Designing an antibody against a colicin/pyocin immunity protein

An acidic protein surface poses a chemical problem: its carboxylates are comfortable in water, and a binder that covers them must offer something in return. The target here, a colicin/pyocin immunity protein from Actinomycetes, presents such a surface, with aspartates and glutamates scattered among aromatic and aliphatic side chains on helices and loops.

Target sequence: MSERERLIEIVQRLMDGDYSSEEEVDSLVAEFQGGVLDPAATELIFWSTDHFDHEPTAAEVVDRALSYSPIEL

Starting antibody Fv: VH: EVQLVESGGGLVKPGGSLRLSCAASGFDFERSIMNWVRQAPGKGLEWVGRIRSKTFNYPTDYAAPVKGRFTISRDDSKNTLYLQMNSLKSEDTAVYYCTTIRRPLPTFILLDYWGQGTLVTVSS VL: QSVLTQPPSVSGAPGQRVTISCTGSSSNIGAGYNVYWYQQLPGTAPKLIIYGKNKRPSGVPDRFSASKSGPSASLAITGLQAEDEADYYCQSYDGSLNHRMVFGTGTKVTVL

Predicted starting complex, target first:
Amino acid sequence: MSERERLIEIVQRLMDGDYSSEEEVDSLVAEFQGGVLDPAATELIFWSTDHFDHEPTAAEVVDRALSYSPIEL
Amino acid sequence: EVQLVESGGGLVKPGGSLRLSCAASGFDFERSIMNWVRQAPGKGLEWVGRIRSKTFNYPTDYAAPVKGRFTISRDDSKNTLYLQMNSLKSEDTAVYYCTTIRRPLPTFILLDYWGQGTLVTVSS
Amino acid sequence: QSVLTQPPSVSGAPGQRVTISCTGSSSNIGAGYNVYWYQQLPGTAPKLIIYGKNKRPSGVPDRFSASKSGPSASLAITGLQAEDEADYYCQSYDGSLNHRMVFGTGTKVTVL
């Protein structure tokens, strides 16, 4: 499974509410954040209406997070 | 408590106009994408159009049957969504609903809210 | 034209299980967009009964459940009761239609 595919699975679980505790959410969030350069990547999931003009898929969230450029003006 | 209340429906002749309102409360309306959905008597749900949030400078999109005749607007200071319907046709007869998508905190997901609807009847 | 296809009707006796299919495509359900299920009792607004993968809002009994696989989704009602007689709609979003809401054709559930 590619890194991208793993990140999509994590985000899909978060978006589906497929977890049973805050500890599980924190673990999924930490793994997602650790796999991408965007320091605010979790906002793409939980404040998506600030970042997307539509309801995103997990793949769209991951691709947005992976496309982050730290040298962007 | 989230509430969406539609109003402004009524009986109108073909070619006429109506303006619908949707009063919203209990959520962050300014950051929400708002939709109009209609249902003709005895028929299924049909998306009419949407208006996006202030963050994106309020873009609108419309279903083909209403494009050019209907206009969606919003007033974030009044938490109110509007649907201006012009050049009404008999096929526009329907109950009109406003609806939104909202994502609360991660431990509680509540995605959609719907109003009770307002009836528009276009009849000669 | 509808983007998501449902059977027009299903029926069952009290206590039985019924299922409602929702067939989409690679641009909507198959692309990973969420699937929502609504119950509409006669003369009322649609009420959300399923969101996420198989989550129920507060007050929705656990005899309602849902699944999805590829471009398709399914709602199941077990222990069918007279008050379940209603129209049911699936709803998703479609990337090829500028990510707009798309609805299923609707299914009337009849309790015999």
């Amino acid at each position: 499974m590619s890194e991208r595919e793993r990140l999509i699975e994590i985000v899909q679980r978060l978006m589906d509410g497929d977890y049973s505790s805050e500890e599980e959410v924190d673990s999924l969030v930490a793994e997602f954040q650790g796999g991408v350069l965007d320091p605010a990547a979790t906002e793409l999931i939980f404040w998506s209406t600030d970042h997307f003009d539509h309801e995103p898929t997990a793949a769209e969230v991951v691709d947005r997070a992976l496309s982050y450029s730290p040298i962007e003006l | 408590e989230v509430q969406l209340v539609e109003s402004g429906g009524g009986l109108v002749k073909p070619g006429g106009s109506l303006r619908l309102s949707c009063a919203a409360s209990g959520f962050d309306f300014e950051r929400s994408i708002m939709n109009w959905v209609r249902q003709a008597p005895g028929k299924g749900l049909e998306w009419v159009g949407r208006i996006r949030s202030k963050t994106f400078n309020y873009p609108t999109d419309y279903a083909a049957p209403v494009k050019g005749r209907f206009t969606i607007s919003r007033d974030d200071s009044k938490n109110t969504l509007y649907l201006q319907m012009n050049s009404l046709k008999s096929e526009d007869t329907a109950v009109y609903y406003c609806t939104t998508i909202r994502r609360p905190l991660p431990t509680f997901i509540l995605l959609d809210y719907w109003g009770q609807g307002t009836l528009v009847t276009v009849s000669s | 034209q509808s983007v998501l296809t449902q059977p027009p009707s299903v029926s069952g006796a009290p206590g039985q299980r019924v299922t409602i299919s929702c067939t989409g495509s690679s641009s909507n359900i198959g692309a990973g967009y969420n699937v929502y299920w609504y119950q509409q009792l006669p003369g009322t607004a649609p009420k959300l009964i399923i969101y996420g993968k198989n989550k129920r809002p507060s007050g929705v009994p656990d005899r309602f459940s849902a699944s999805k696989s590829g471009p398709s989704a399914s709602l199941a009602i077990t222990g069918l009761q007279a008050e379940d007689e209603a129209d049911y709609y699936c709803q998703s979003y479609d990337g090829s239609l500028n990510h707009r809401m798309v609805f299923g054709t609707g299914t009337k559930v009849t309790v015999l």

All structures and binding outcomes here are a computer model's predictions, and none comes from an experiment. Antibody residues are marked HC (heavy chain) or LC (light chain), and unmarked residues belong to the target. Numbering runs sequentially along each chain, not by an antibody scheme. Each variant is built on, and compared with, the best design so far, called the incumbent.

What happens with LC Tyr33Asn and LC Lys53Tyr together? The tyrosine, in CDR-L1, rests against Thr57, while the lysine, in CDR-L2, only grazes Asp16. The result is a predicted loss, and the starting design stays. The model cannot place this variant reliably. Removing a packing ring or a positive charge near an aspartate could each be responsible.

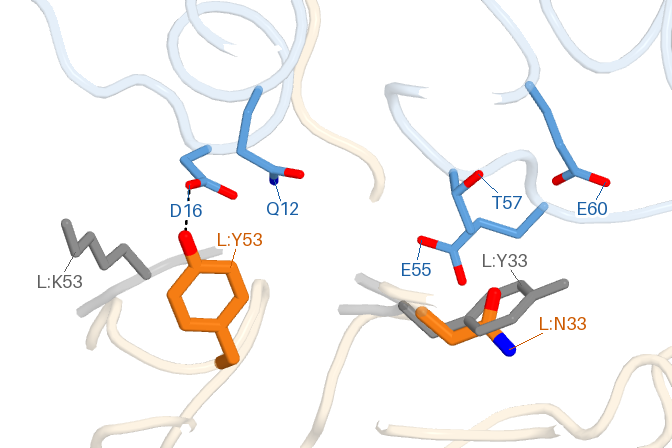
LC Tyr33Asn and LC Lys53Tyr near target Asp16, Glu55 and Thr57, with old side chains gray, new ones orange and target residues blue. In every panel, a dashed line is a polar contact in that particular model; the text goes by what most predictions agree on, which may be fewer bonds.

How does CDR-H2 respond to HC Arg52Lys with HC Phe56Arg? The arginine packs against Asp53, forms a salt bridge with it and hydrogen-bonds to its backbone; the phenylalanine lies against Phe52 and Asp53. A large loss is predicted, with no dependable pose. Lysine keeps the charge but lacks arginine's spread of hydrogen-bond donors, and the aromatic contact goes at the same time, so the hold on this target loop probably suffers.

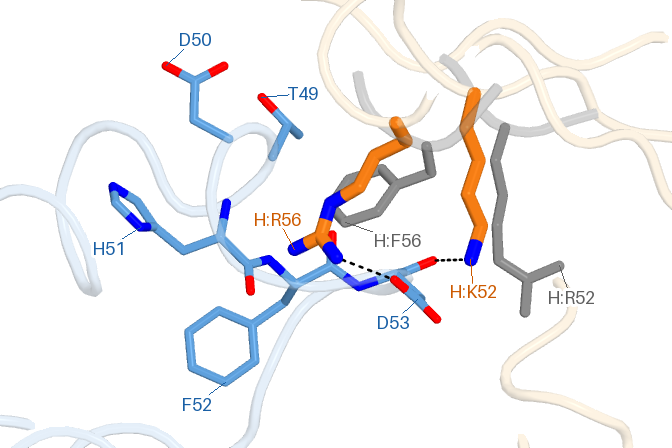
HC Arg52Lys and HC Phe56Arg beside target Phe52 and Asp53.

What about HC Arg31His, HC Thr55Lys, HC Ile109Ser and LC Asn98Gly? The arginine, in CDR-H1, pairs with Asp50 and hydrogen-bonds to Thr49 through its own backbone. The threonine, in CDR-H2, also touches Asp50, and the other two make no consistent contact. This set gives a predicted loss and an uncertain placement. Histidine, shorter and mostly neutral, is a plausible weak point, though the changes cannot be separated.

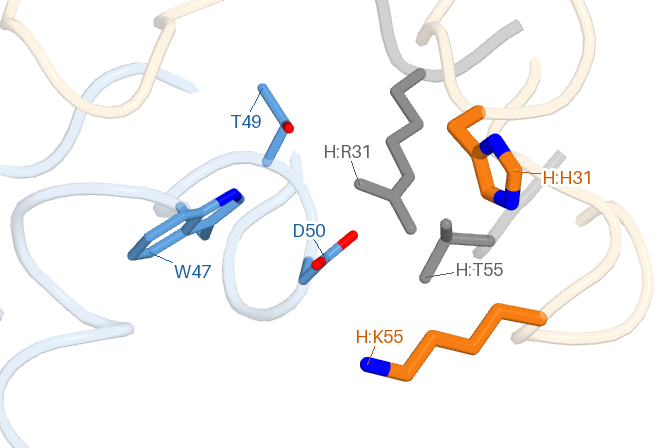
HC Arg31His and HC Thr55Lys near target Trp47, Thr49 and Asp50.

How does LC Tyr33Leu fare alone, replacing the ring that rests on Thr57? It registers a predicted loss. Leucine touches both Glu55 and Thr57, but the antibody shifts. The light chain picks up hydrogen bonds to Gln12, Asp16 and Glu55, while the heavy chain gives up contacts with Thr49 and Asp50. Tyrosine may help set the overall angle of approach.

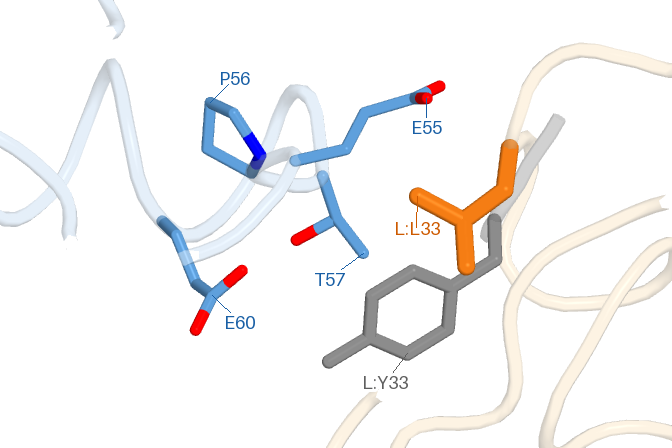
LC Tyr33Leu beside target Glu55, Pro56 and Thr57.

What does LC His99Arg do in CDR-L3, where the histidine packs against His54? The model predicts a loss and finds no convincing arrangement for the complex. Arginine might seem a natural choice against an acidic protein, but the immediate partner is a ring, which a compact histidine probably fits better.

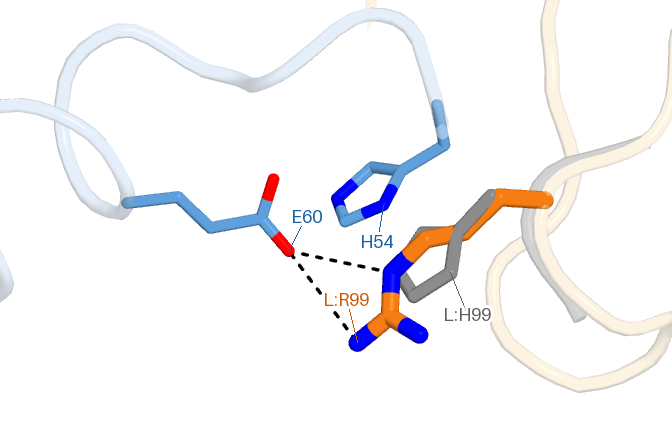
LC His99Arg near target His54 and Glu60.

What follows from HC Ser53Glu, HC Phe56Pro, HC Pro106Arg and LC Tyr33Gly? The serine brushes Thr49, the phenylalanine covers Phe52 and Asp53, and the tyrosine meets Thr57. The proline, in CDR-H3, packs against Phe46 and makes a backbone hydrogen bond to Tyr19. The predicted loss is large, and the pose is unresolved. Stripping away packing rings while adding a carboxylate near an acidic stretch offers several possible causes.

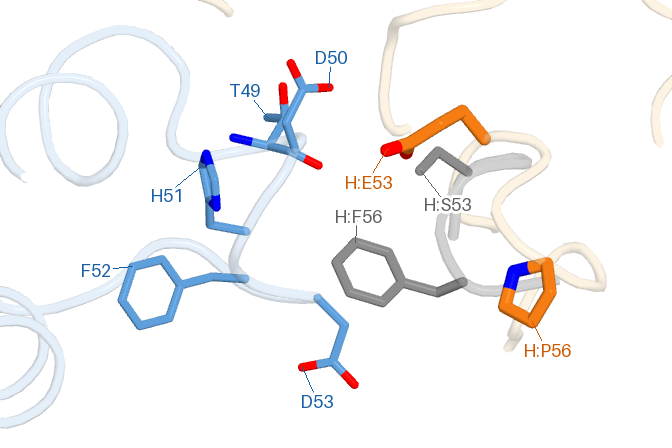
HC Ser53Glu and HC Phe56Pro near target Thr49, Phe52 and Asp53, with the variant overlaid on the earlier design's pose.

How do HC Arg31Leu, HC Ile101Tyr, LC Tyr33Asp and LC Gly52Arg work together? The original residues respectively pair with Asp50, pack against Glu55, rest on Thr57 and skim Asp16. Together the changes bring a large predicted loss, leaving no trustworthy contacts to inspect. Leucine cannot form the salt bridge, the new aspartate may be repelled by nearby acids, and the enlarged side chains may crowd the interface.

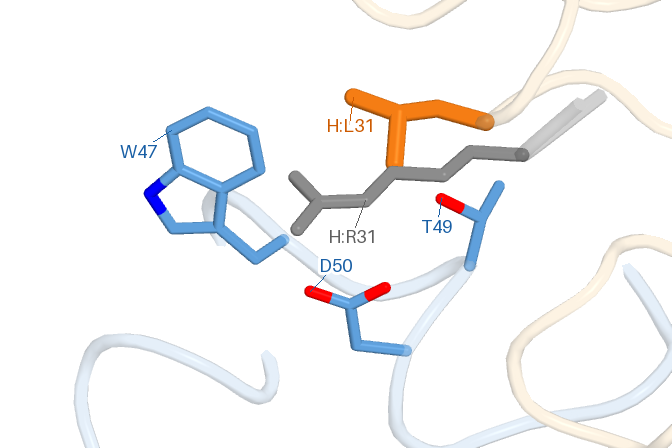
HC Arg31Leu near target Trp47, Thr49 and Asp50.

What comes of HC Leu105Gly with LC Asn34Gln? The leucine, in CDR-H3, has no lasting target contact, and the asparagine, in CDR-L1, hydrogen-bonds to Glu55. The pair yields a predicted gain and becomes the incumbent. The longer glutamine reaches the backbone of Met15 while packing against Glu55, and the glycine sits lightly beside Phe46 and Trp47. HC Pro106 moves from Phe46 to Trp47, and LC Lys53 gains a backbone hydrogen bond with Asp16 and a salt bridge with Asp18, although some heavy-chain contacts with Thr49 and Asp50 lapse. Extra reach and reduced bulk may both help the antibody settle.

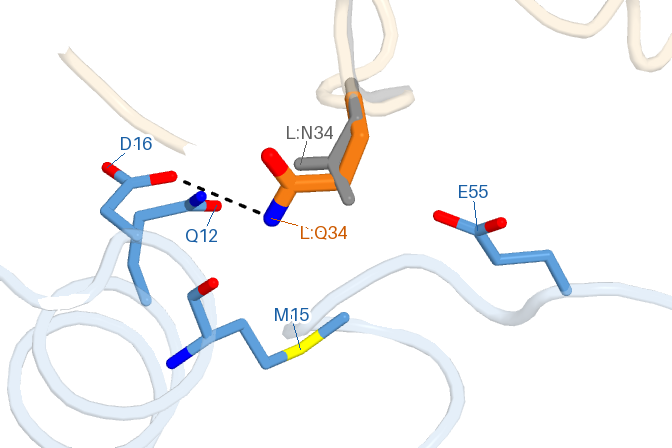
LC Asn34Gln among target Gln12, Met15, Asp16 and Glu55.

Where do HC Pro106Tyr and LC Lys55Gln lead? The proline now lies against Trp47, and the lysine, in CDR-L2, against Gly17. They lead to a predicted loss. The tyrosine packs against Phe46 instead, the glutamine hydrogen-bonds to the Gly17 backbone, and HC Phe108 reaches Tyr19. However, LC Lys53 loses its salt bridge with Asp18. That loss, or the removal of proline's constraint on the loop, may outweigh the new contacts.

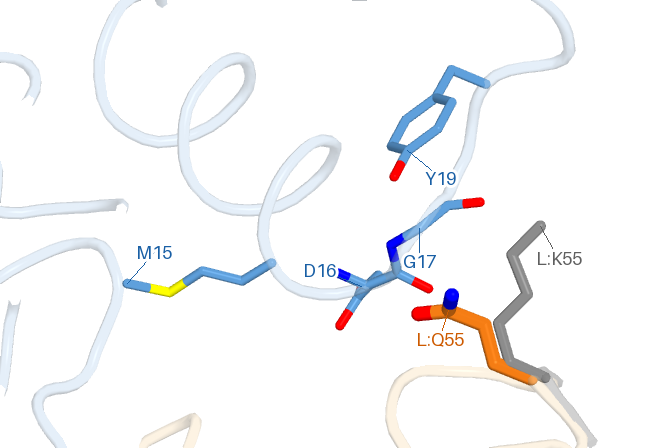
LC Lys55Gln near target Asp16, Gly17 and Tyr19.

What is the effect of HC Arg52Thr, HC Gly105Ser, LC Gly32Val and LC Tyr33Phe? The arginine grips Asp53 and the tyrosine rests on Thr57. The heavy-chain glycine grazes Phe46 and Trp47, and the light-chain glycine Gln12 and Thr57. A large predicted loss follows, and the model settles on no clear binding mode. Threonine's inability to replace the salt bridge is a likely contributor, but this variant cannot tell us whether the tyrosine hydroxyl matters.

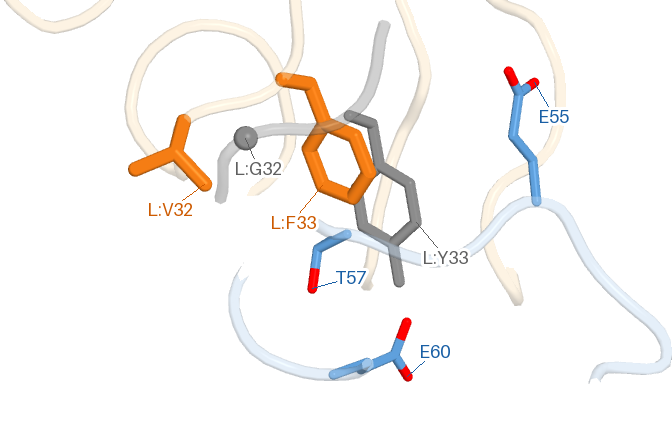
LC Gly32Val and LC Tyr33Phe near target Glu55, Thr57 and Glu60.

How does the incumbent take HC Thr55Lys, HC Arg102Gln, LC Lys55Tyr and LC Asn98Gly? The threonine now just brushes Asp50, the lysine lies against Gly17, and the other two have no regular partner. The outcome is a predicted gain, and all four changes are kept. LC Tyr55 spreads across Met15, Asp16, Gly17 and Tyr19, hydrogen-bonding to Tyr19 and the Leu14 backbone. HC Lys55 packs against Asp50 and bonds to its backbone. HC Gln102 grazes Thr49, and LC Gly98 stays out of contact. The tyrosine's mix of broad ring and polar tip is an attractive explanation, though it is not tested alone. HC Thr55Lys and LC Asn98Gly also appeared in an earlier losing set, so a group's result is no verdict on each member.

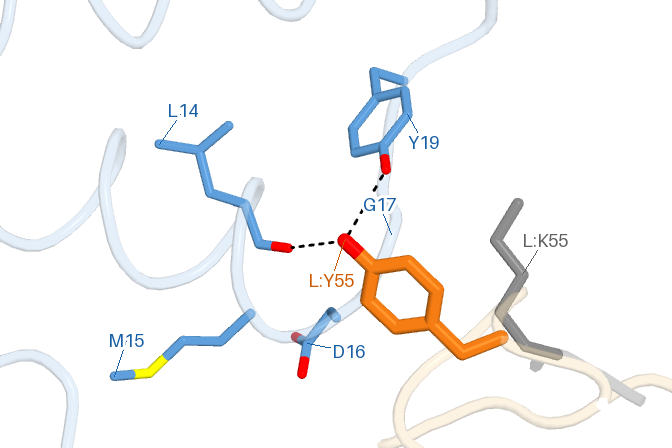
LC Lys55Tyr beside target Leu14, Met15, Asp16, Gly17 and Tyr19.

What if HC Pro104Glu, HC Gly105Leu, LC Lys53Asn and LC His99Gly are combined? The proline's backbone hydrogen-bonds to Trp47, and the glycine skirts Phe46 and Trp47. The lysine engages Asp16 and Asp18, and the histidine meets His54. Here the model predicts a large loss. The glutamate finds no stable partner, and the asparagine and new glycine keep only faint contact with Asp16 and His54. The leucine packs against Phe46, but HC Pro106 leaves Trp47 and HC Phe108 leaves Leu14. A vanished salt bridge and disturbed CDR-H3 packing probably both contribute.

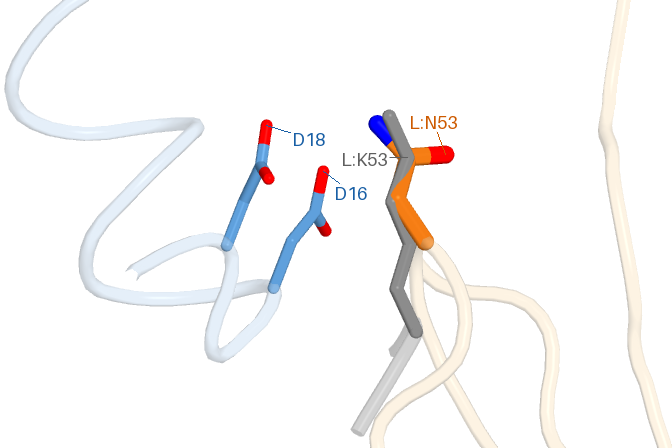
LC Lys53Asn near target Asp16 and Asp18.

What does a single methyl group do in HC Gly105Ala, where the glycine lightly touches Phe46 and Trp47? It produces a predicted loss. Alanine packs against Trp47, so the contacts do not explain the result. The loop may need a backbone shape that glycine adopts most easily, which would also fit the results with serine and leucine here.

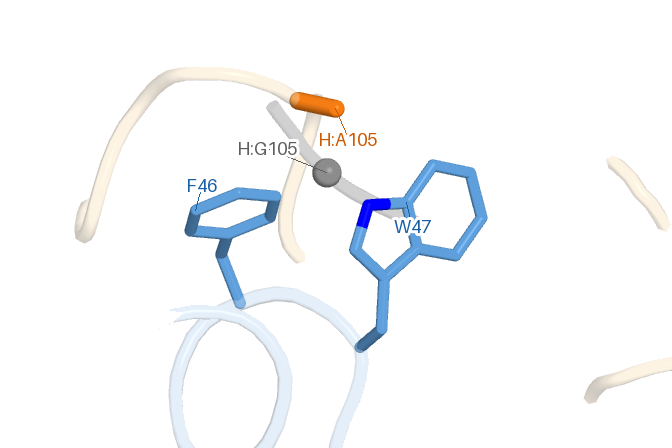
HC Gly105Ala beside target Phe46 and Trp47.

What results from HC Arg31Phe, HC Thr107Ile, HC Phe108Ser and LC Tyr55Asp? The arginine pairs with Asp50, and the threonine brushes Phe46. The phenylalanine nestles against Leu14, Ile45 and Phe46, while the tyrosine covers the stretch from Leu14 to Tyr19. This variant shows a large predicted loss. The isoleucine packs against Leu14, Met15 and Phe46, but the new phenylalanine and serine make no sustained contact, and the aspartate only skims Asp16 and Gly17. LC Gln34 also lets go of Met15. The added packing apparently cannot repay the missing rings and salt bridge.

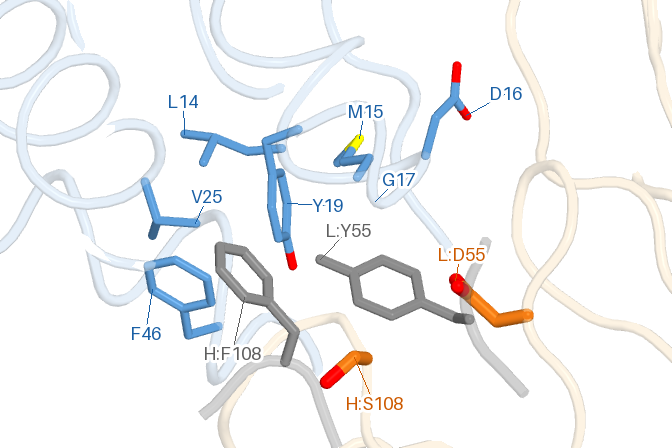
HC Phe108Ser and LC Tyr55Asp near target Leu14, Asp16, Tyr19 and Phe46.

And what of HC Pro104Ile alone, at the CDR-H3 position whose backbone bonds to Trp47? A gain is predicted, and the change is kept. Isoleucine trades that hydrogen bond for packing against Trp47 and Thr49. HC Ile33 now touches Thr49 too, and HC Arg103 forms a backbone-to-backbone hydrogen bond with it. A branched nonpolar side chain seems to suit this surface, where glutamate found no partner, and removing proline may let the neighboring backbone adjust.

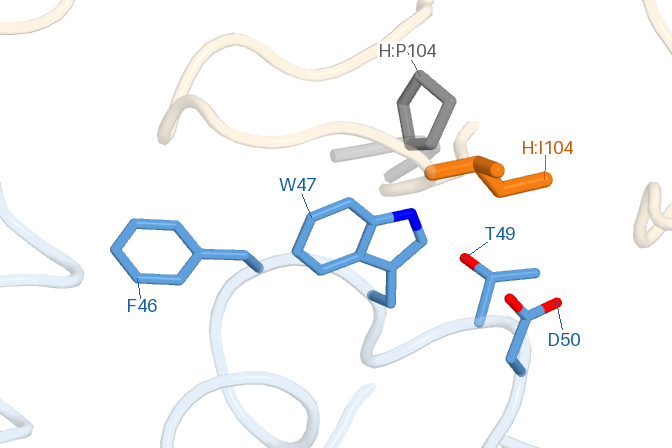
HC Pro104Ile near target Phe46, Trp47, Thr49 and Asp50.

This variant is the best design overall, with a large predicted gain over the start and a confidently modelled interface. It carries HC Thr55Lys, HC Arg102Gln, HC Pro104Ile and HC Leu105Gly, together with LC Asn34Gln, LC Lys55Tyr and LC Asn98Gly.

Final antibody Fv: VH: EVQLVESGGGLVKPGGSLRLSCAASGFDFERSIMNWVRQAPGKGLEWVGRIRSKKFNYPTDYAAPVKGRFTISRDDSKNTLYLQMNSLKSEDTAVYYCTTIQRIGPTFILLDYWGQGTLVTVSS VL: QSVLTQPPSVSGAPGQRVTISCTGSSSNIGAGYQVYWYQQLPGTAPKLIIYGKNYRPSGVPDRFSASKSGPSASLAITGLQAEDEADYYCQSYDGSLGHRMVFGTGTKVTVL

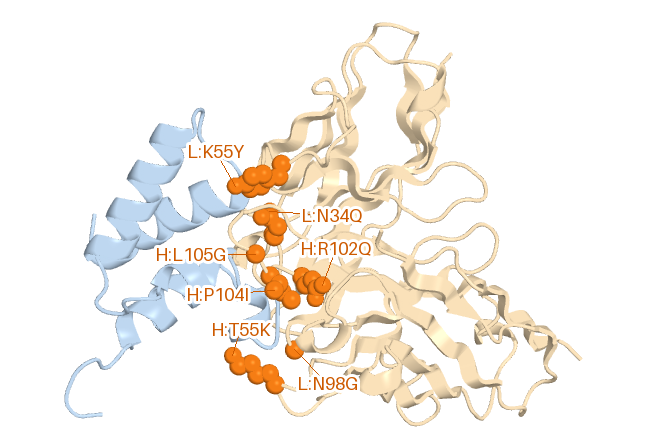
The whole final complex, with the target pale blue, the antibody pale orange and side chains that differ from the start shown as orange spheres.

What, then, does this target want from a binder? The predictions favor positive side chains placed at particular acids: HC Arg31 at Asp50, HC Arg52 at Asp53, HC Arg103 at Glu55, LC Lys53 at Asp18 and framework LC Lys68 at Asp16. They favor nonpolar CDR-H3 packing, with HC Ile104 and HC Pro106 against Trp47 and HC Phe108 against Leu14, Ile45 and Phe46. Glycine at HC 105 lies within this segment and bonds backbone to backbone with Phe46.

Around that core, the modelled interface uses hydrogen bonds to exposed target backbone, from LC Gln34, LC Tyr55 and HC Lys55. It also uses rings: LC Tyr55 beside Tyr19, HC Phe56 on Phe52, LC His99 on His54 and LC Tyr33 on Thr57. Single changes directly support the preferences at HC 104, HC 105, LC 33 and LC 99; the rest come from grouped changes or modelled contacts. The predictions argue against adding acidic residues, removing established salt bridges or packing rings, putting a side chain at HC 105, and introducing positive charge without a suitable partner.